Designing a minibinder against a Bacillota HEAT repeat protein

The target is a HEAT repeat domain-containing protein from Bacillota, or possibly one domain of it.

Target sequence: MNQKEIYKNDLLVLPKWESYLLQSSGLPGPRANLTLLYVAAELGNEEIFRSFLDFQVEDDHHGDSPDEFIVMCGVVGLGKLLAQGKEEYWVQLKRYASDSRWRIRESVAMALQIYGEYNMERLLSEMAIWSVERLLEQRAAVAAICEPKLLKDARYGEKLFIILNQTTSSLLIEDNRKEDGFLVLKKALAYCWSVAIAAYPDQGKNAFQPWLNYENKDIRWVLKENLTKNRLQKMDSIWVERCKDKIGVK

Starting binder sequence: MSKFEEYEKEAKDIVEAYQKAKPSMSEEDKSKLSVDAIIKLNKIVRKASYSEEFRELKAKLKELLP

Modelled complex:
Amino acid sequence: MNQKEIYKNDLLVLPKWESYLLQSSGLPGPRANLTLLYVAAELGNEEIFRSFLDFQVEDDHHGDSPDEFIVMCGVVGLGKLLAQGKEEYWVQLKRYASDSRWRIRESVAMALQIYGEYNMERLLSEMAIWSVERLLEQRAAVAAICEPKLLKDARYGEKLFIILNQTTSSLLIEDNRKEDGFLVLKKALAYCWSVAIAAYPDQGKNAFQPWLNYENKDIRWVLKENLTKNRLQKMDSIWVERCKDKIGVK
Amino acid sequence: MSKFEEYEKEAKDIVEAYQKAKPSMSEEDKSKLSVDAIIKLNKIVRKASYSEEFRELKAKLKELLP
């Protein structure tokens, strides 16, 4: 019996999940227990997820507390509720995209990806809206949609690259380049283009090409980081080398 | 003209210029023009993004993005 099945069997017989989730969270530590997190989201319901979102966390600057794992489970669970048609949770999920806790912000992307497995077209429409919001919401948008398992249909490419162009343009126009939202968005874009281009090579090369003409240091860094990704070399090494030559990267 | 109307007019002018130019361009030139349009539109949206009265403008600007 694999670990996922063990977690499922345990949760199905427990009257309350909180102690189990806390003990098995993987926190404090470098990685939260994502297997258990997705099992809790799969098996949970609205009542359980709402109770997790209300879970009391001491404000002690831990940033790595097992208590945050409970809240993470609630946030990812909102993705399941959205997939069930509970549209009211879009507003609440978006609020978590700018939560002060980085693990909670990461959970938003996971919730959005659960929704995207149900309705990728609607996810793309929502992420187009988020792409014109604050920088942290823009980061959540690109992190959510630039997931290989969601990029399986040719219909998704047009809106995907509109969102990437929109969020990349924020790096060009933003005045405060040391703000956490700017840095986190820039870091996400540094891999997201490579995922999108690998999934839709013709559309992606065309969308990426104009950015090579911009001399802004943050744009150049994002382009360079994507061009170093193995997935792009495997996709078209000749094109990658031409792009590197154009921006002066060796 | 109110600031909302000024921003809306500026956004419409950008989109109109893009649409008029697009049919006669190569795919490469279309992509360059669309990035240019997106940057200009994003500047407008950034100025508007913190006001409830500009929520409708943000929705319209999203529709205007290539």

Every structure and outcome here is computed, with no laboratory measurement behind it.

1. In the binder's second helix, E27 grazes target N206, and I39 packs against target L172, W211 and Y214. What would you expect E27A/I39M to do to binding? Prediction: Probably weaken it greatly. The variant has no reliable docked position, so its contacts are unknown. Flexible methionine may fit the hydrophobic patch less well than branched isoleucine, but the two mutations cannot be separated. The starting design remains the reference, the design each new variant builds on and is compared with.

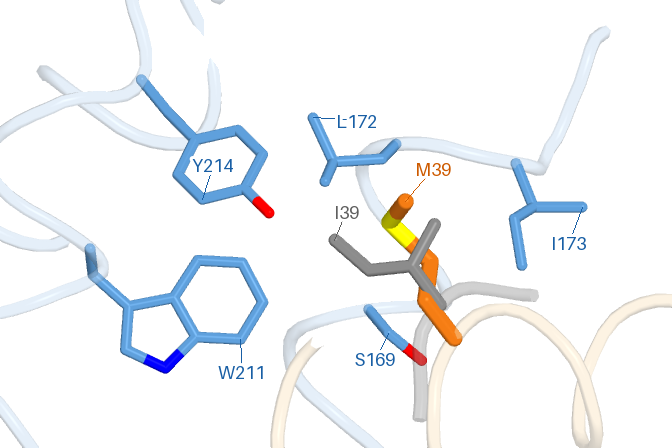
I39M near target L172, W211 and Y214, with the old side chain gray, the new one orange and target residues blue. Here and below, any dashes link polar atoms that lie close in one sampled model; the text counts only contacts that most of the models share.

2. On the same helix, K32 rests on target P210, while N42 hydrogen-bonds to target Q166, S169 and S170. Is K32I/N42L an upgrade over the reference? Prediction: No, it's a downgrade. I32 still meets P210, and L42 lies against target V132, Q166 and I173, but leucine's side chain cannot form hydrogen bonds. Binder D36 also loses its bond to target Y214. The polar losses probably outweigh the contacts gained.

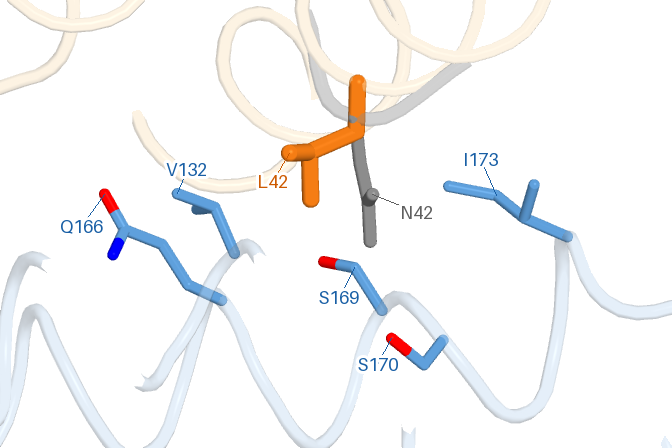
N42L among target V132, Q166, S169, S170 and I173.

3. Binder S31 hydrogen-bonds to the backbone of target N206 and touches P210. Binder R46 lies on target I173 and forms a salt bridge with E174. In which direction does S31K/R46K push binding? Prediction: Sharply downward. K46 looks well placed, bonding to the I173 backbone and pairing with both E174 and D175. K31, however, loses serine's hydrogen bond, and both it and binder K32 come away from P210. Replacing the small serine is the likelier cause.

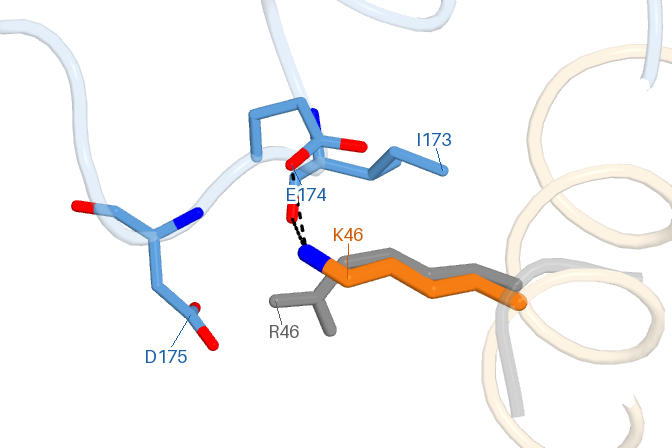
R46K beside target I173, E174 and D175.

4. Binder K32 leans on target P210, and R46 reaches target I173 and E174. Does K32L/R46N compromise recognition of the target? Prediction: Yes, severely. L32 and N46 keep the packing against P210 and I173, but the salt bridge disappears. Short, neutral asparagine plausibly suits this acidic spot poorly, though K32L may share the blame.

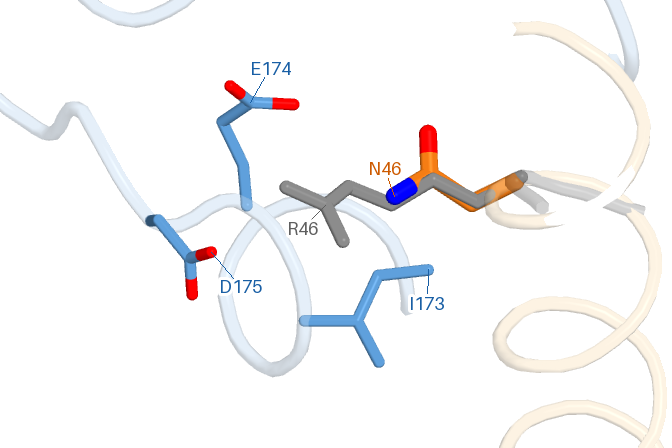
R46N beside target I173, E174 and D175.

5. K62, in the binder's third helix, packs against target A128 and I129, and the terminal P66 brushes target E158 and I162. Could K62L/P66G boost affinity? Prediction: Yes, it likely does. L62 settles against target I162 and Q166, while G66 remains peripheral. Binder E63 gains a salt bridge to target K159, R55 packs on target E133 as K58 loses its bridge there, and E27's backbone bonds to target N206. Leucine probably suits this largely nonpolar site better than a charged lysine, although glycine may contribute. This variant becomes the reference.

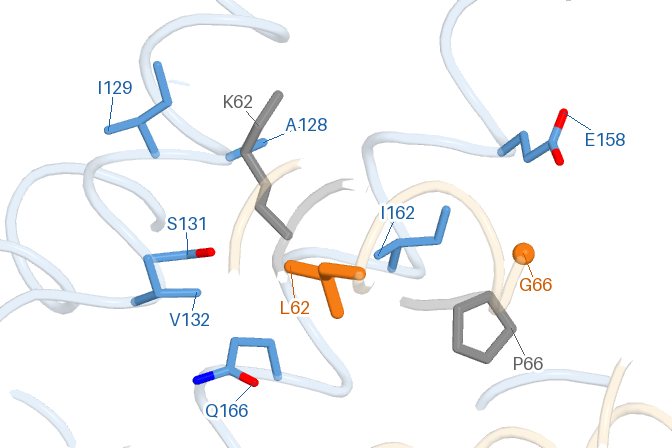
K62L/P66G with target A128, I129, E158, I162 and Q166.

6. Binder E28, in the second helix, only skims target N206, whereas L62 sits against target I162 and Q166. Would E28A/L62A hurt how the binder sticks? Prediction: Yes, it's expected to hurt. A28 has no lasting contact, and A62 just grazes target I129. Binder E27 and S31 also lose contacts with N206. Alanine is probably too small to fill the space leucine occupied.

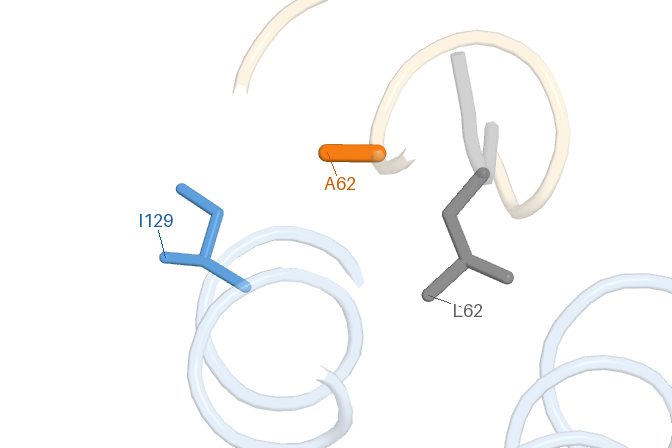
L62A near target I129, with the old binder superimposed on the new pose.

7. In the reference, N42 hydrogen-bonds to target S169 and S170, and G66 lies loosely near target E158 and I162. What should N42H/G66F do to binding strength? Prediction: Probably weaken it a great deal. H42 keeps the S169 bond but merely packs against S170. F66 meets target K159 and I162, while binder L62 loses I162. The phenyl ring may displace the leucine, but the histidine could also be costly in these surroundings.

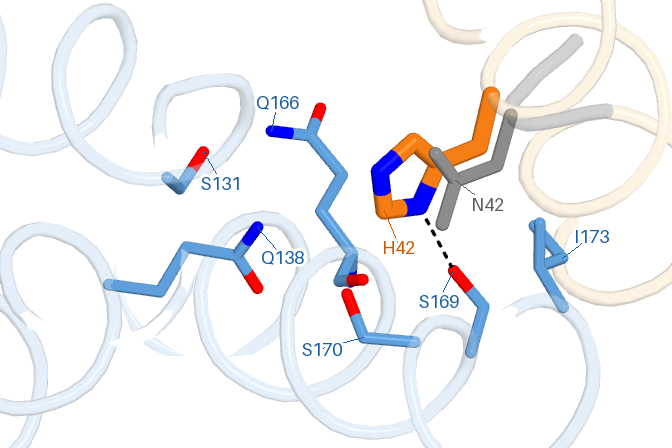
N42H among target Q166, S169, S170 and I173.

8. Binder E28 skims target N206, R46 rests on I173, R55 in the third helix pairs with E133, and L62 contacts I162 and Q166. Is E28M/R46E/R55F/L62A an upgrade? Prediction: No, it's a downgrade. M28 gains packing on target N206 and Q209, and F55 on V132. However, the R55 salt bridge is gone, A62 retains only Q166, and E46 puts a negative charge close to target D175. Any of these could explain the decline.

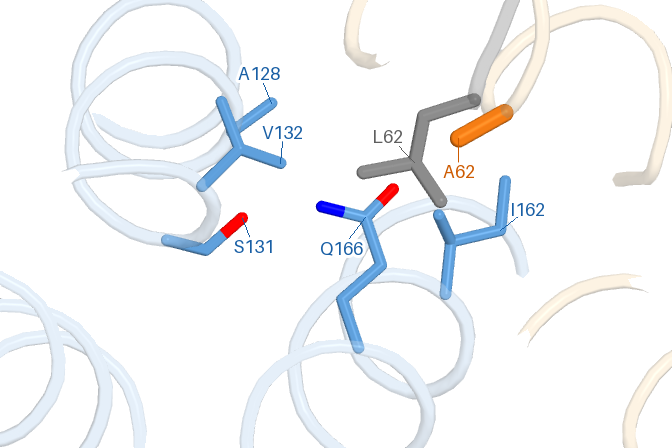
L62A with target V132, I162 and Q166.

9. Binder S31 bonds to the backbone of target N206, and N42 to target S169 and S170. Which way does S31H/N42Y move binding? Prediction: Steeply downward. The binder shifts on the target. H31 now meets target P210, W211 and Y214, while binder V35 loses P210 and Y214. Y42 lies on target V132 and I173, without the serine bonds. The two rings together probably cannot fit the original arrangement.

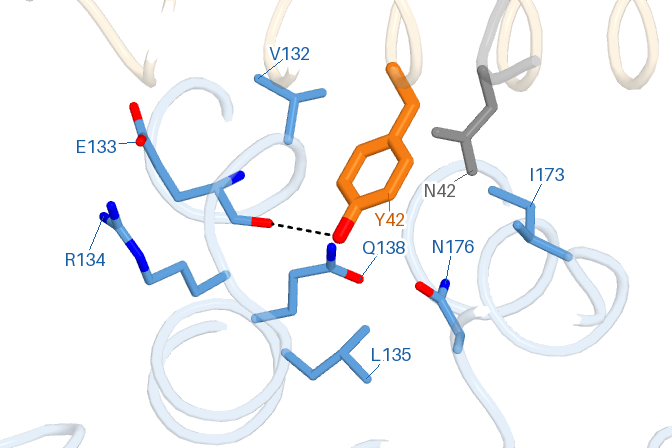
N42Y near target V132, E133 and I173.

10. The backbone of binder E27 bonds to target N206, and Y50, in a binder loop, hardly reaches target R134. Does E27F/Y50F compromise recognition? Prediction: No, recognition is essentially unaffected. F27 trades the bond for packing on N206, and F50 only brushes target V132. Both positions seem to lie at the tolerant rim of the interface. The reference stays the same.

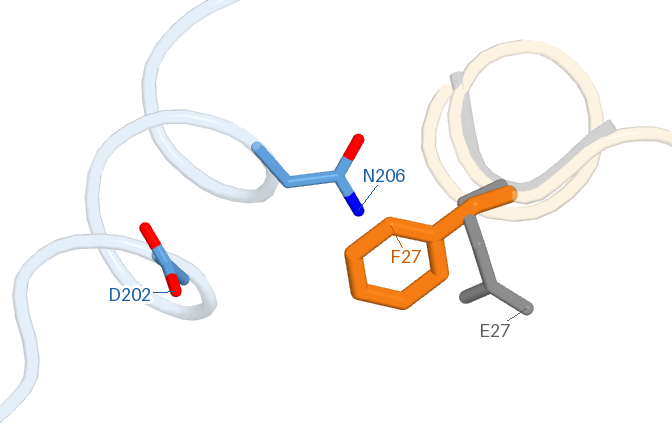
E27F beside target D202 and N206.

11. In the second helix, V35 packs against target P210, W211 and Y214, and I39 against L172, W211 and Y214. Could V35H/I39A raise affinity? Prediction: No, it likely lowers it drastically. No dependable binding mode emerges. A larger, polar histidine and a much smaller alanine presumably spoil the fit to this hydrophobic patch. Both variants that replace I39 lose their footing, though each carries another mutation.

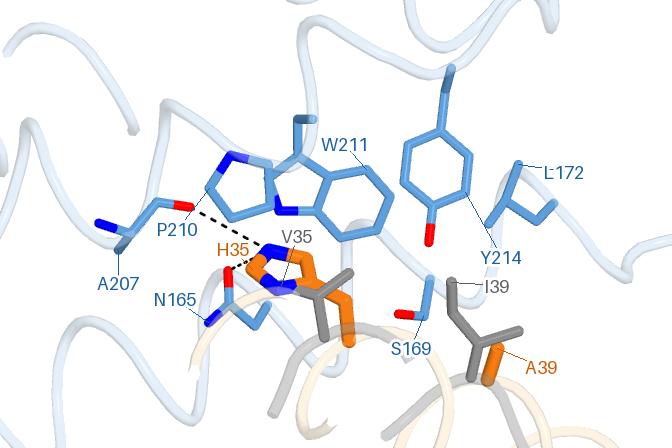
V35H/I39A with target L172, P210, W211 and Y214.

12. Also in the second helix, I38 lies against target N165 and Q166, and K43 against target I173. Would I38L/K43Y hurt the binder's hold? Prediction: Yes, badly. L38 keeps only N165, Y43 scarcely reaches I173, and binder I39 loses target W211. Side-chain shape seems to matter here, since the replacements are at least as hydrophobic yet pack less well.

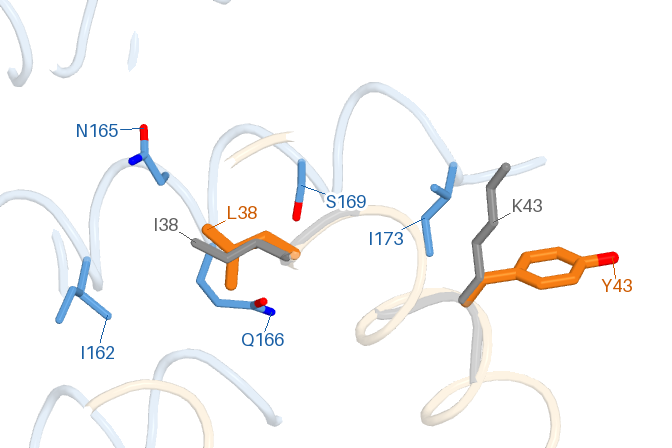
I38L/K43Y near target N165, Q166 and I173.

13. Binder N42 bonds to target S169 and S170, and R46 in the reference simply packs on target I173. What would you expect of N42T/R46K? Prediction: Probably stronger binding. T42 hydrogen-bonds to target Q166 and S169 and touches I173. K46 bonds to the I173 backbone and forms a salt bridge with target D175. These polar contacts plausibly outweigh some slippage around target N206 and Y214. R46K's presence here also supports S31K as the problem in variant 3. Both mutations enter the reference.

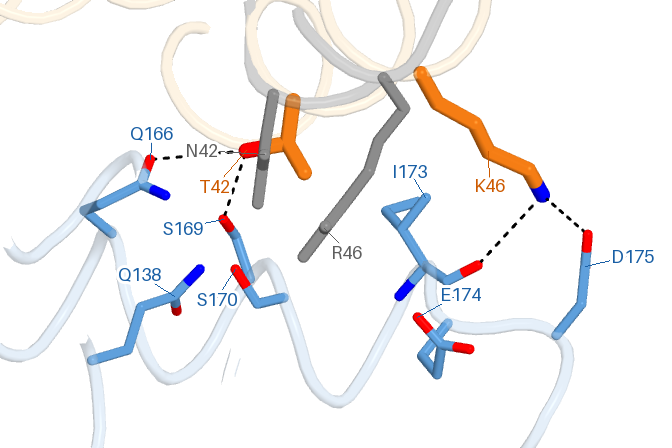
N42T/R46K with target Q166, S169, I173 and D175.

14. Binder T42 bonds to target Q166 and S169, and A59 in the third helix touches target I129. Is T42H/A59V an upgrade? Prediction: No, it's a large downgrade. H42 holds S169 and packs on S170 and I173, but gives up the Q166 bond. V59 reaches target V132 as well as I129. These modest contact changes do not explain so large a drop.

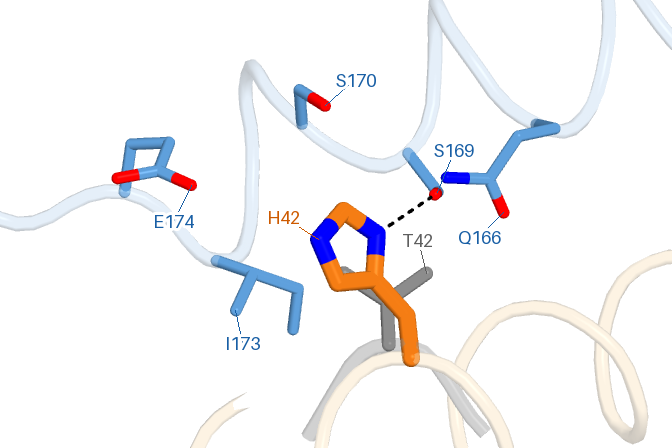
T42H among target Q166, S169, S170 and I173.

15. Binder T42 bonds to target Q166 and S169, and V45, on the same helix, has no consistent contact. In the third helix, K58 touches target V132 and bonds to Q166, while A59 meets I129. In which direction does T42H/V45L/K58M/A59V push binding? Prediction: Upward. L45 and M58 both pack against V132, V59 sits on target A128 and I129, and H42 makes the same contacts as in variant 14. Only V45L/K58M distinguishes the two variants, so that pair turns the predicted loss into a gain, perhaps by enclosing V132 in nonpolar side chains. All four mutations are kept.

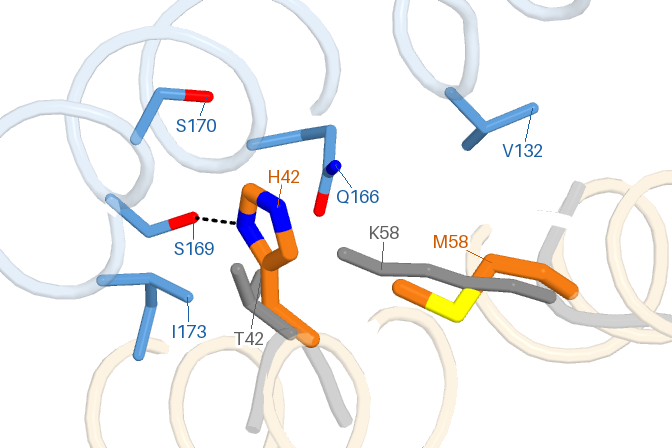
T42H/K58M with target V132, Q166, S169, S170 and I173.

Variant 15 is the best design overall and is predicted to bind far better than the start, with a confidently modelled interface. It carries N42H/V45L/R46K/K58M/A59V/K62L/P66G.

Final binder sequence: MSKFEEYEKEAKDIVEAYQKAKPSMSEEDKSKLSVDAIIKLHKILKKASYSEEFRELMVKLLELLG

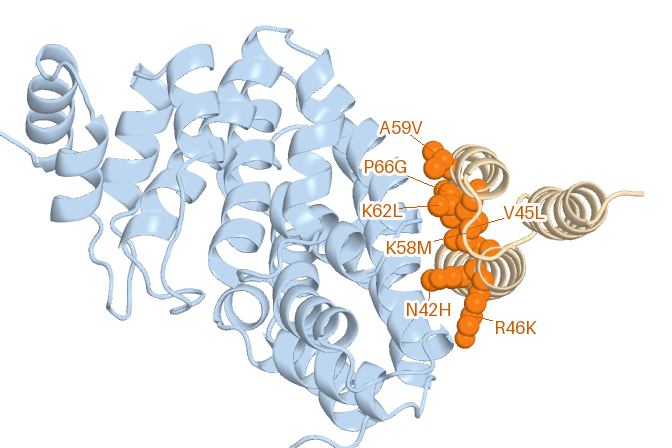
The final complex, with the target pale blue, the binder pale orange and side chains that differ from the start as orange spheres.

What does this target want from a binder? The mutations all came in groups, so the advice for any single position is an inference. The predictions favor keeping the second helix's branched hydrophobic residues: V35 and I39 on the patch formed by target L172, P210, W211 and Y214, and I38 against target N165 and Q166. Around them, a small S31 bonds to target N206, D36 bonds to Y214, and K32 and K43 rest on P210 and I173.

They also favor a hydrogen-bonding side chain at binder position 42, facing target S169. Asparagine and threonine both serve, while histidine fares well only alongside L45 and M58. Position 46 prefers a positive charge near target E174 and D175. Nonpolar L45, M58, V59 and L62 together cover target A128, I129, V132 and I162, flanked by salt bridges from binder R55 to target E133 and from binder E63 to target K159.

The predictions argue against bulk at binder position 31, replacing I39, leucine or tyrosine at 42, a neutral or acidic residue at 46, and shrinking L62 to alanine. Positions 27 and 50 appear to allow more freedom.